Designing a minibinder against a flavin reductase family protein

The binder covers a mixed surface on this flavin reductase family protein: helices bearing arginines, strands with nonpolar side chains, and loops that offer prolines, a lysine and exposed backbone.

Target sequence: MQRSIEAAEGAAMPSVQQGSPRTLEARQFRDVLGSFTTGVVVVTTLGEDGRPIGLTVNSFNSVSLDPPLILWSLALKSPSLAAFRQHAYFAINILAEDQEPLCRQFATPSSDKFANIRFDRGVTGVPVLHATAAYLECRAFARYPGGDHEIHVGEVMAVHDHGAAPLVFHRGSVRRLIQH

Starting binder, 93 residues: SNYAEMSDEEILELLRELAEELEELLEELEARGDEVDEDDVEEIEDTYEDGVEAAEEFEEAIEDDEDGGVAWYYLQELSDGIYYAKQLLKRLR

In silico complex, binder last:
Amino acid sequence: MQRSIEAAEGAAMPSVQQGSPRTLEARQFRDVLGSFTTGVVVVTTLGEDGRPIGLTVNSFNSVSLDPPLILWSLALKSPSLAAFRQHAYFAINILAEDQEPLCRQFATPSSDKFANIRFDRGVTGVPVLHATAAYLECRAFARYPGGDHEIHVGEVMAVHDHGAAPLVFHRGSVRRLIQH
Amino acid sequence: SNYAEMSDEEILELLRELAEELEELLEELEARGDEVDEDDVEEIEDTYEDGVEAAEEFEEAIEDDEDGGVAWYYLQELSDGIYYAKQLLKRLR
Repeated sequence: MQRSIEAAEGAAMPSVQQGSPRTLEARQFRDVLGSFTTGVVVVTTLGEDGRPIGLTVNSFNSVSLDPPLILWSLALKSPSLAAFRQHAYFAINILAEDQEPLCRQFATPSSDKFANIRFDRGVTGVPVLHATAAYLECRAFARYPGGDHEIHVGEVMAVHDHGAAPLVFHRGSVRRLIQH
Repeated sequence: SNYAEMSDEEILELLRELAEELEELLEELEARGDEVDEDDVEEIEDTYEDGVEAAEEFEEAIEDDEDGGVAWYYLQELSDGIYYAKQLLKRLR
């Protein structure tokens, strides 16, 4: 059955050579990355004490159809790092176009990010947010080093699609897909 | 509090407050000298500088009546930096 997510070594990472990326102008690099449009997600899990944990990211992407895998990356300095390393499950909550308030709430420091948030427990027991565009429930599958981030791979256990238009992130701004 | 109801000006003030808090923690880390890994201090300094730049860009966007959505990315970066700096200081005790 499932094995420890730490069984996969991070050995597949490209090595950083001496004198390489530190010569890139950081603002220019961020600007170029910003031209790649993404959705906005809130990744949720549970802490050791059973408290809901969540944070906003835009680093979600697909990996594989068979097995069904996705990835996202988590800053090593994140206060959520221990929870995502330790809990067996997490959810990807793909925000809908009218959910900029959730984006703000889960991106901002707070003693209780779930204050006044409507959510259920998914089939895996992790929080799933209401009225999102879609959500996926994942079992932690593997983790890899990624510089100042850690790449988290999840095997998709369940999906729910609301069909709503997604919240969009482009050039550091949240946006909507459809304009008039 | 519910950050979803904050005005742009309140969000700008939050960015500045987080940057100031991170600066104070950075000064504490620098005062510890060789007890702290120089790479960690540099990373926190970079996070602080990025946050200050982001606040300036957000302020300009507000003044130009433009979309200031970059703030969300940097609110989380500053928050993570503050947490990490506090963890480093804890390890020294």

At the start, the binder's third helix makes much of the interface, reaching target C103, A107, G172 and the loop from K77 to P79. Its second helix presents acidic residues to target R22, R27 and R30, while its first helix and N-terminal loop meet target P101, R104 and P109.

All structures and binding effects here are computed predictions, not experimental findings. Each variant carries binder substitutions and is compared with the incumbent, the best design so far.

1. Q: Compared with the incumbent, does the variant with D to Y at positions 50 and 80 have improved binding? A: No, predicted binding is on a par, and the incumbent stays. In helix 2, Y50 trades a salt bridge with target R30 for a hydrogen bond and packing. In helix 3, Y80 extends its contacts beyond target K77 and S78 to A75 and P79, but binder Q76 leaves target L55. Gains and losses may cancel.

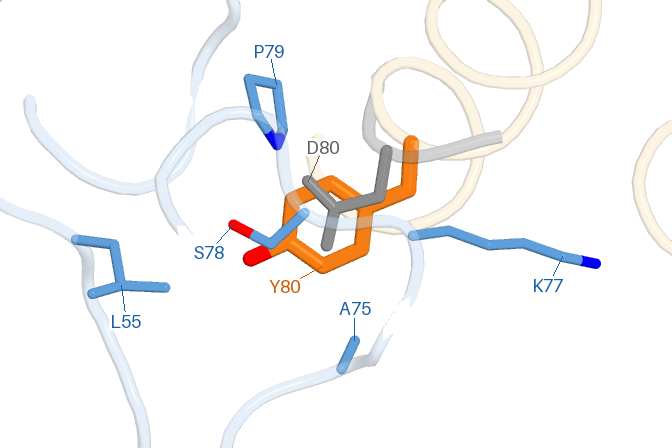
D to Y at position 80, with the old side chain gray, the new one orange, and target L55, A75, K77, S78 and P79 blue. Each close-up shows one of several predicted models, with close polar atoms joined by dashes; the text follows the consensus of the predictions, so the two can differ.

2. Q: True or false: E to L at position 42, E to R at 53, and D to V at 67 and 80 would cost some binding. A: True, predicted binding drops, and the variant is set aside. It cannot be placed reliably, so its contacts are unknown. Binder E42 and E53 form salt bridges with target R22 and R27 in the incumbent. Removing acids and adding an arginine opposite this positive surface plausibly hurts, though no substitution is isolated.

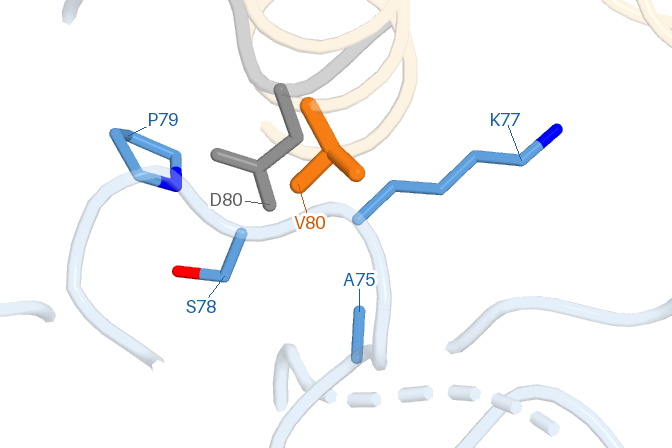
D to V at position 80, with target A75, K77, S78 and P79.

3. Q: Is E to Q at position 42 with Y to I at 84 an upgrade? A: No, it is a predicted downgrade, and neither is kept. Glutamine lacks the charge that pairs binder E42 with target R22, and isoleucine replaces a ring resting against target K77. The variant's placement is uncertain, and either change could be responsible.

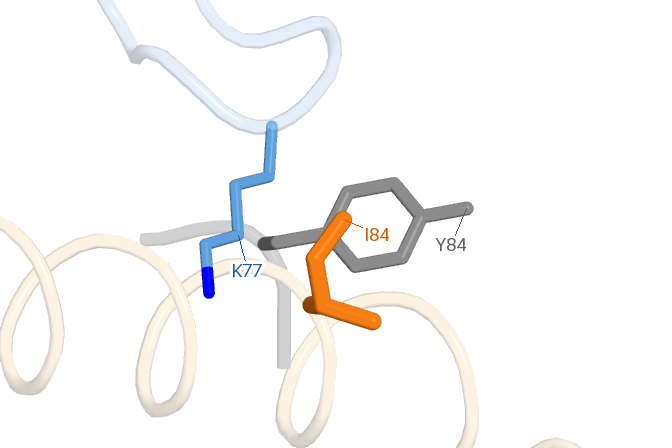
Y to I at position 84, with target K77.

4. Q: Would the variant with E to N at position 5 and M to A at 6 bind less well? A: No, it is predicted to bind better and becomes the incumbent. Both sit in the N-terminal loop, where position 5 has no lasting target contact before or after. M6 only grazes target R104, whereas A6 hydrogen-bonds to it through the backbone. The backbone of binder Y3 also bonds to target Q105, and binder W72 reaches target N58. The loop may be settling closer.

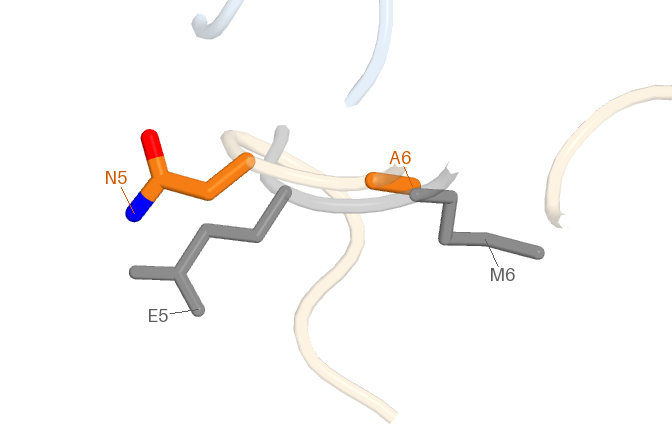
M to A at position 6 and E to N at 5, with no target residue near enough to draw.

5. Q: Does W to I at position 72 impair binding? A: Yes, predicted binding is severely impaired, so W72 stays. This helix 3 tryptophan touches target T56, V57, N58, C103, A107 and F169. With isoleucine, no dependable arrangement emerges. This particular incumbent apparently relies on the broad ring to seat itself.

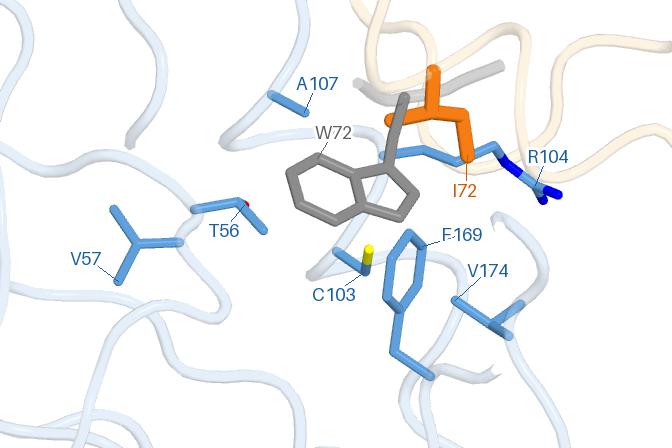
W to I at position 72, with target T56, V57, C103, R104, A107, F169 and V174.

6. Q: Does binding rise after G to L at position 68, V to S at 70, Y to F at 73 and L to S at 75? A: Yes, predicted binding rises, and all are carried forward. Without its hydroxyl, the ring at 73 moves from target R30 to T56 and F169, a less polar setting that probably suits it. S70 preserves the backbone hydrogen bond with target G172, while positions 68 and 75 still make little or no contact. Binder L14 gains target P109 and binder D67 bonds to target S173, although binder Y3 and W72 lose some contacts. The credit belongs to the group.

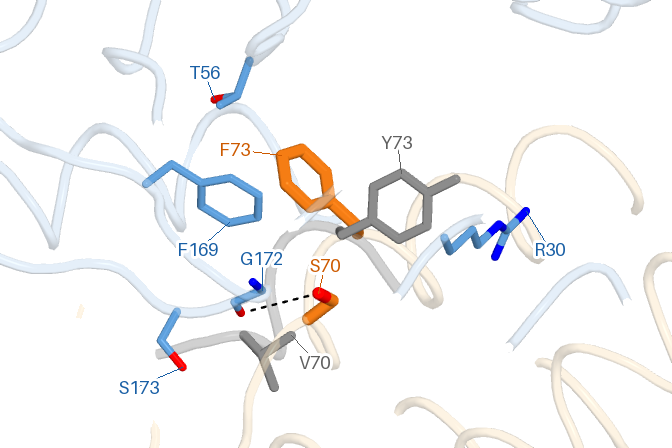
V to S at position 70 and Y to F at 73, with target R30, T56, F169, G172 and S173.

7. Q: Against the incumbent, does D to A at position 50 with D to E at 80 improve binding? A: No, predicted binding declines, and both are dropped. Position 50 gives up a glancing contact with target R27. The longer E80 lies against target K77 and S78 just as D80 does, and binder Q76 gains a hydrogen bond to the backbone of target T56. These contacts do not explain the decline.

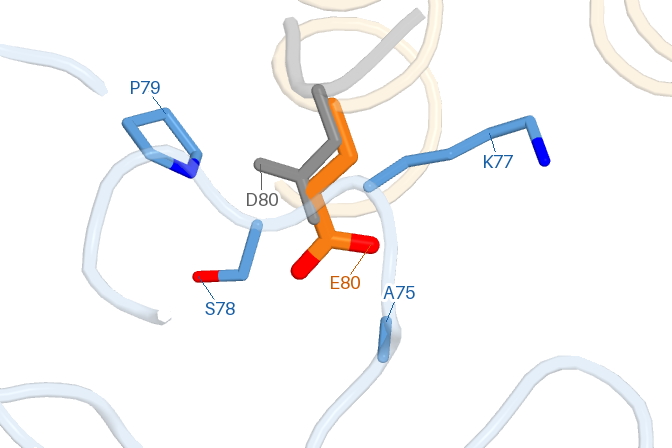
D to E at position 80, with target A75, K77, S78 and P79.

8. Q: True or false: W to V at position 72, S to N at 79 and Y to F at 83 would cost some binding. A: False; the variant gains predicted binding and becomes the incumbent. V72 keeps target A107 and exchanges C103 and V174 for R104 and T108. N79 stays against target P109, and F83 against target S78 and P79. Binder D8, F73 and Q76 gain contacts with target R104, V57 and T56 respectively, while binder D67 loses its salt bridge to target R175. Perhaps F73, now covering part of the tryptophan's earlier patch, makes a large residue at 72 dispensable.

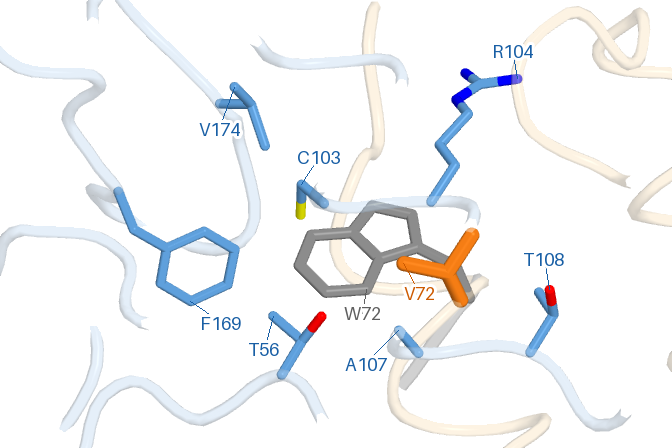
W to V at position 72, with target T56, C103, R104, A107, T108, F169 and V174.

9. Q: Is combining N to H at position 2, D to T at 46, E to A at 53 and V to A at 72 an upgrade? A: No, it is predicted to be a sideways move and is not adopted. Positions 2 and 46 have little contact to lose. A53 gives up the salt bridge with target R27, A72 still meets target R104 and A107, and helix 1 loses packing against target T108 and P109. Neither that bridge nor valine's bulk appears essential here.

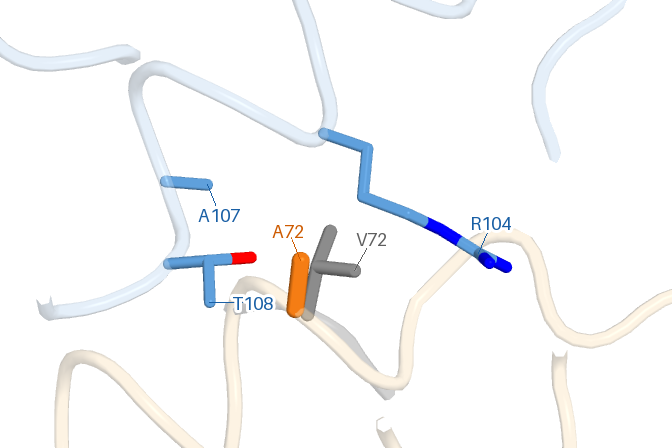
V to A at position 72, with target R104, A107 and T108.

10. Q: Would the variant with L to G at position 68 and Y to N at 84 bind less well? A: Yes, far less well by prediction, so the incumbent stands. Binder L68 only brushes target G172, and Y84 lies against target K77; the variant has no trustworthy placement. Glycine may loosen the loop, or polar asparagine may suit the lysine's hydrocarbon stem poorly, but the effects cannot be separated.

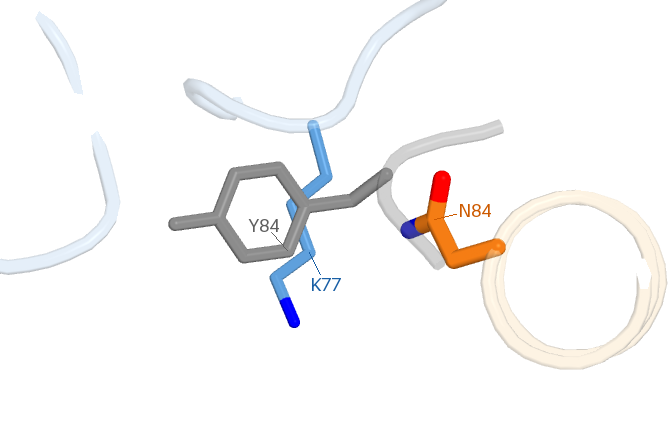
Y to N at position 84, with target K77.

11. Q: Do E to Q at position 53, L to H at 68, S to L at 70 and D to Q at 80 impair binding? A: Yes, predicted binding is greatly impaired, and none is kept. Q53 touches target R27 without a salt bridge, Q80 keeps target K77 but loses S78, and binder F73 leaves target V57. L70 retains the backbone bond with target G172, and H68 skims target R104. Since variant 9 tolerates losing the bridge at 53, the other substitutions seem likelier causes.

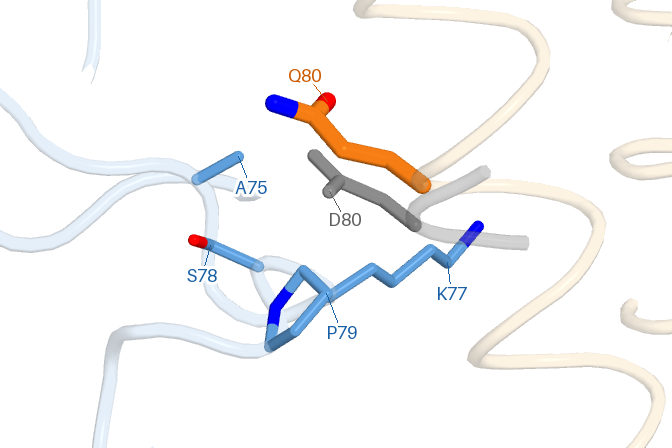
D to Q at position 80, with target A75, K77, S78 and P79.

12. Q: Does binding rise after L to Y at position 14 and E to L at 43? A: No, predicted binding falls sharply, and both are discarded. Y14 still meets target T108, while L43 touches target K77 without the former salt bridge. The binder shifts, gaining some contacts but losing its hydrogen bond and salt bridge to target R104 and the packing of binder L18 against target P109. Extra bulk in helix 1, lost charge in helix 2, or both may displace it.

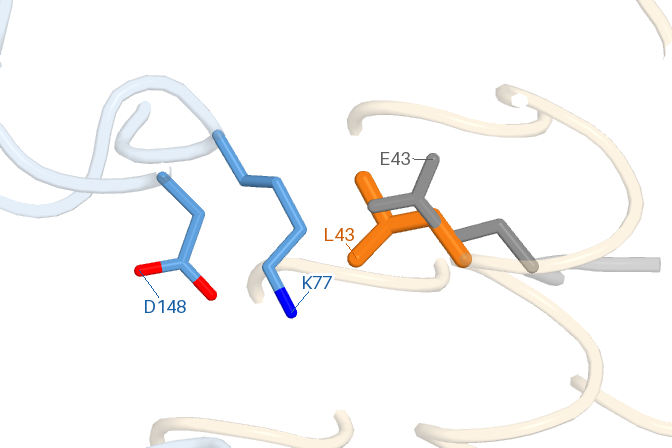
E to L at position 43, with target K77 and D148.

13. Q: Relative to the incumbent, does I to M at position 11 with Y to A at 84 improve binding? A: Yes, predicted binding improves, and both are carried forward. In helix 1, flexible M11 settles against target T108, which I11 scarcely reaches. A84 maintains contact with target K77, so a ring appears unnecessary there, and binder F73 gains target N58. Either substitution could supply the benefit.

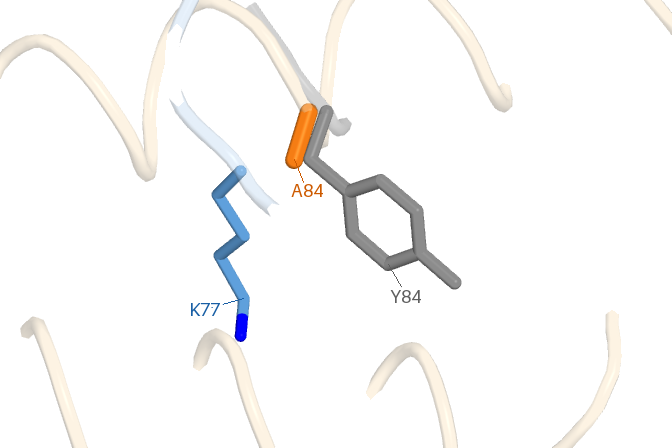
Y to A at position 84, with target K77.

14. Q: True or false: S to K at position 1 would cost some binding. A: False; predicted binding increases, and K1 joins the incumbent. Both serine and lysine at this terminus only graze target P109, and binder A6 loses its backbone hydrogen bond to target R104. The contacts leave this gain unexplained.

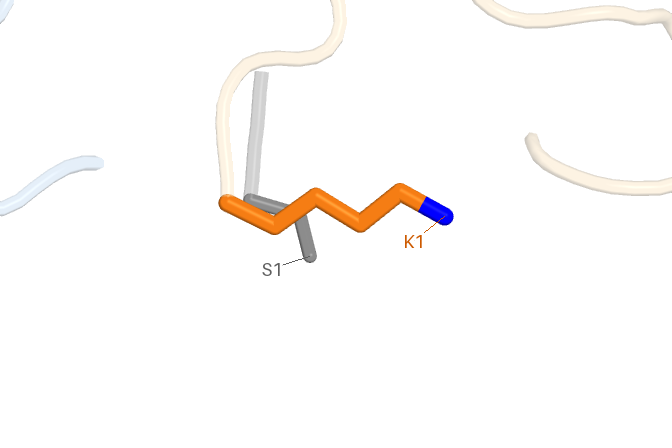
S to K at position 1, with no target residue near enough to draw.

15. Q: Is combining R to E at position 16, E to D at 43 and V to I at 72 an upgrade? A: No, the prediction is a sideways move, and the incumbent stays. Position 16 remains off the interface. D43 forms a salt bridge with target K77 and I72 adds target C103, but binder Q76 loses its backbone bond with target A107, possibly offsetting them. Unlike in variant 5, isoleucine is tolerated, suggesting that the surrounding residues decide its effect.

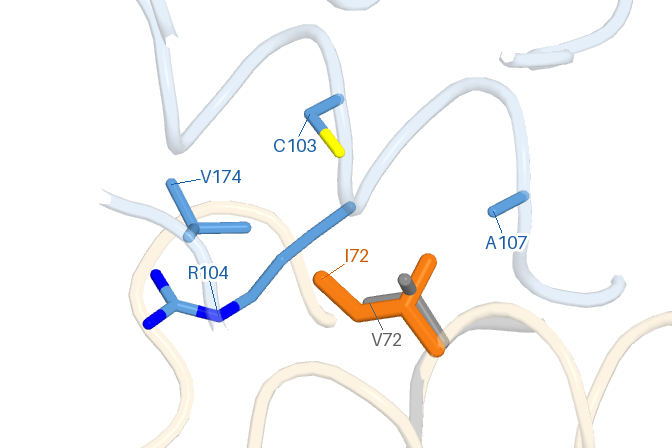
V to I at position 72, with target C103, R104, A107 and V174.

16. Q: Would the variant with E to D at position 57 bind less well? A: No, it is expected to bind about as well, and is not adopted. The shorter acid in helix 2 keeps the salt bridge with target R27, so either length seems adequate. An added bridge between binder E43 and target K77 brings no evident advantage.

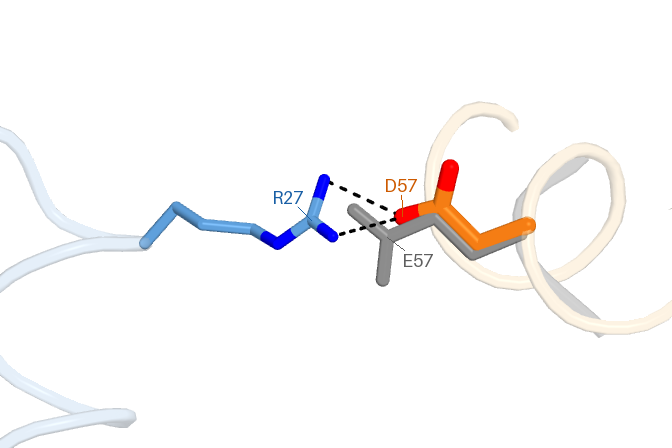
E to D at position 57, with target R27.

17. Q: Does E to D at position 57 with V to I at 72 impair binding? A: No, predicted binding is left intact, and the incumbent is unchanged. D57 still pairs with target R27, I72 adds target C103 to R104 and A107, and binder E43 bridges to target K77. Additional contacts again fail to translate into a gain.

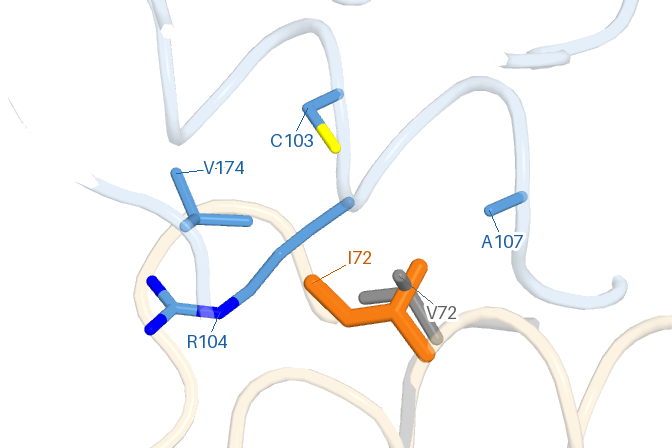
V to I at position 72, with target C103, R104, A107 and V174.

The best design overall is variant 14, which accumulates the substitutions of variants 4, 6, 8, 13 and 14. It is predicted to bind far better than the start, with a confidently modelled interface.

Final binder: KNYANASDEEMLELLRELAEELEELLEELEARGDEVDEDDVEEIEDTYEDGVEAAEEFEEAIEDDEDLGSAVFYSQELNDGIFAAKQLLKRLR

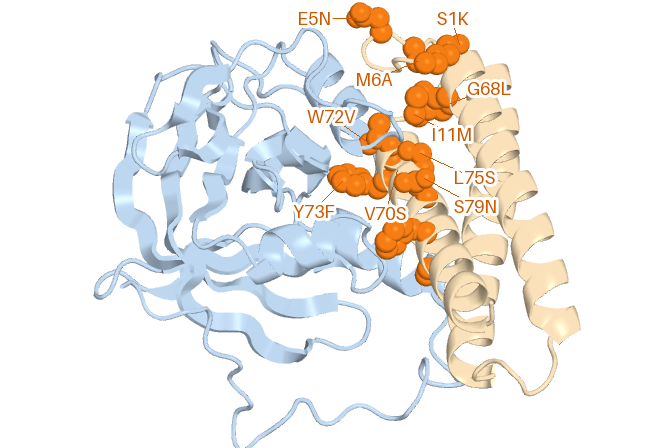
The final complex, with the target pale blue, the binder pale orange, and side chains that differ from the start as orange spheres.

The predictions favor an interface centred on helix 3. Phenylalanine at 73 covers target T56, V57, N58 and F169, and alongside it a modest nonpolar residue at 72 suffices against target R104 and A107. Binder S70, S75 and Q76 hydrogen-bond to the target backbone at G172, A107 and T56. Aspartate at 80, an aromatic ring at 83 and alanine at 84 fit the target loop from K77 to P79.

Around that core, they favor nonpolar residues at 11, 14 and 18 against target T108 and P109, and an N-terminal loop whose backbone can reach target R104. Acids at binder 53, 57 and 77 complement target R27 and R30, although the one at 53 appears dispensable.

They disfavor removing the tryptophan at 72 while nothing else covers its patch, and stripping several acids at once. Also treat with caution V, E or Q at 80, I or N at 84, an uncharged residue at 42, and Y14 combined with L43. These appear in variants predicted to bind less well, though always alongside other substitutions.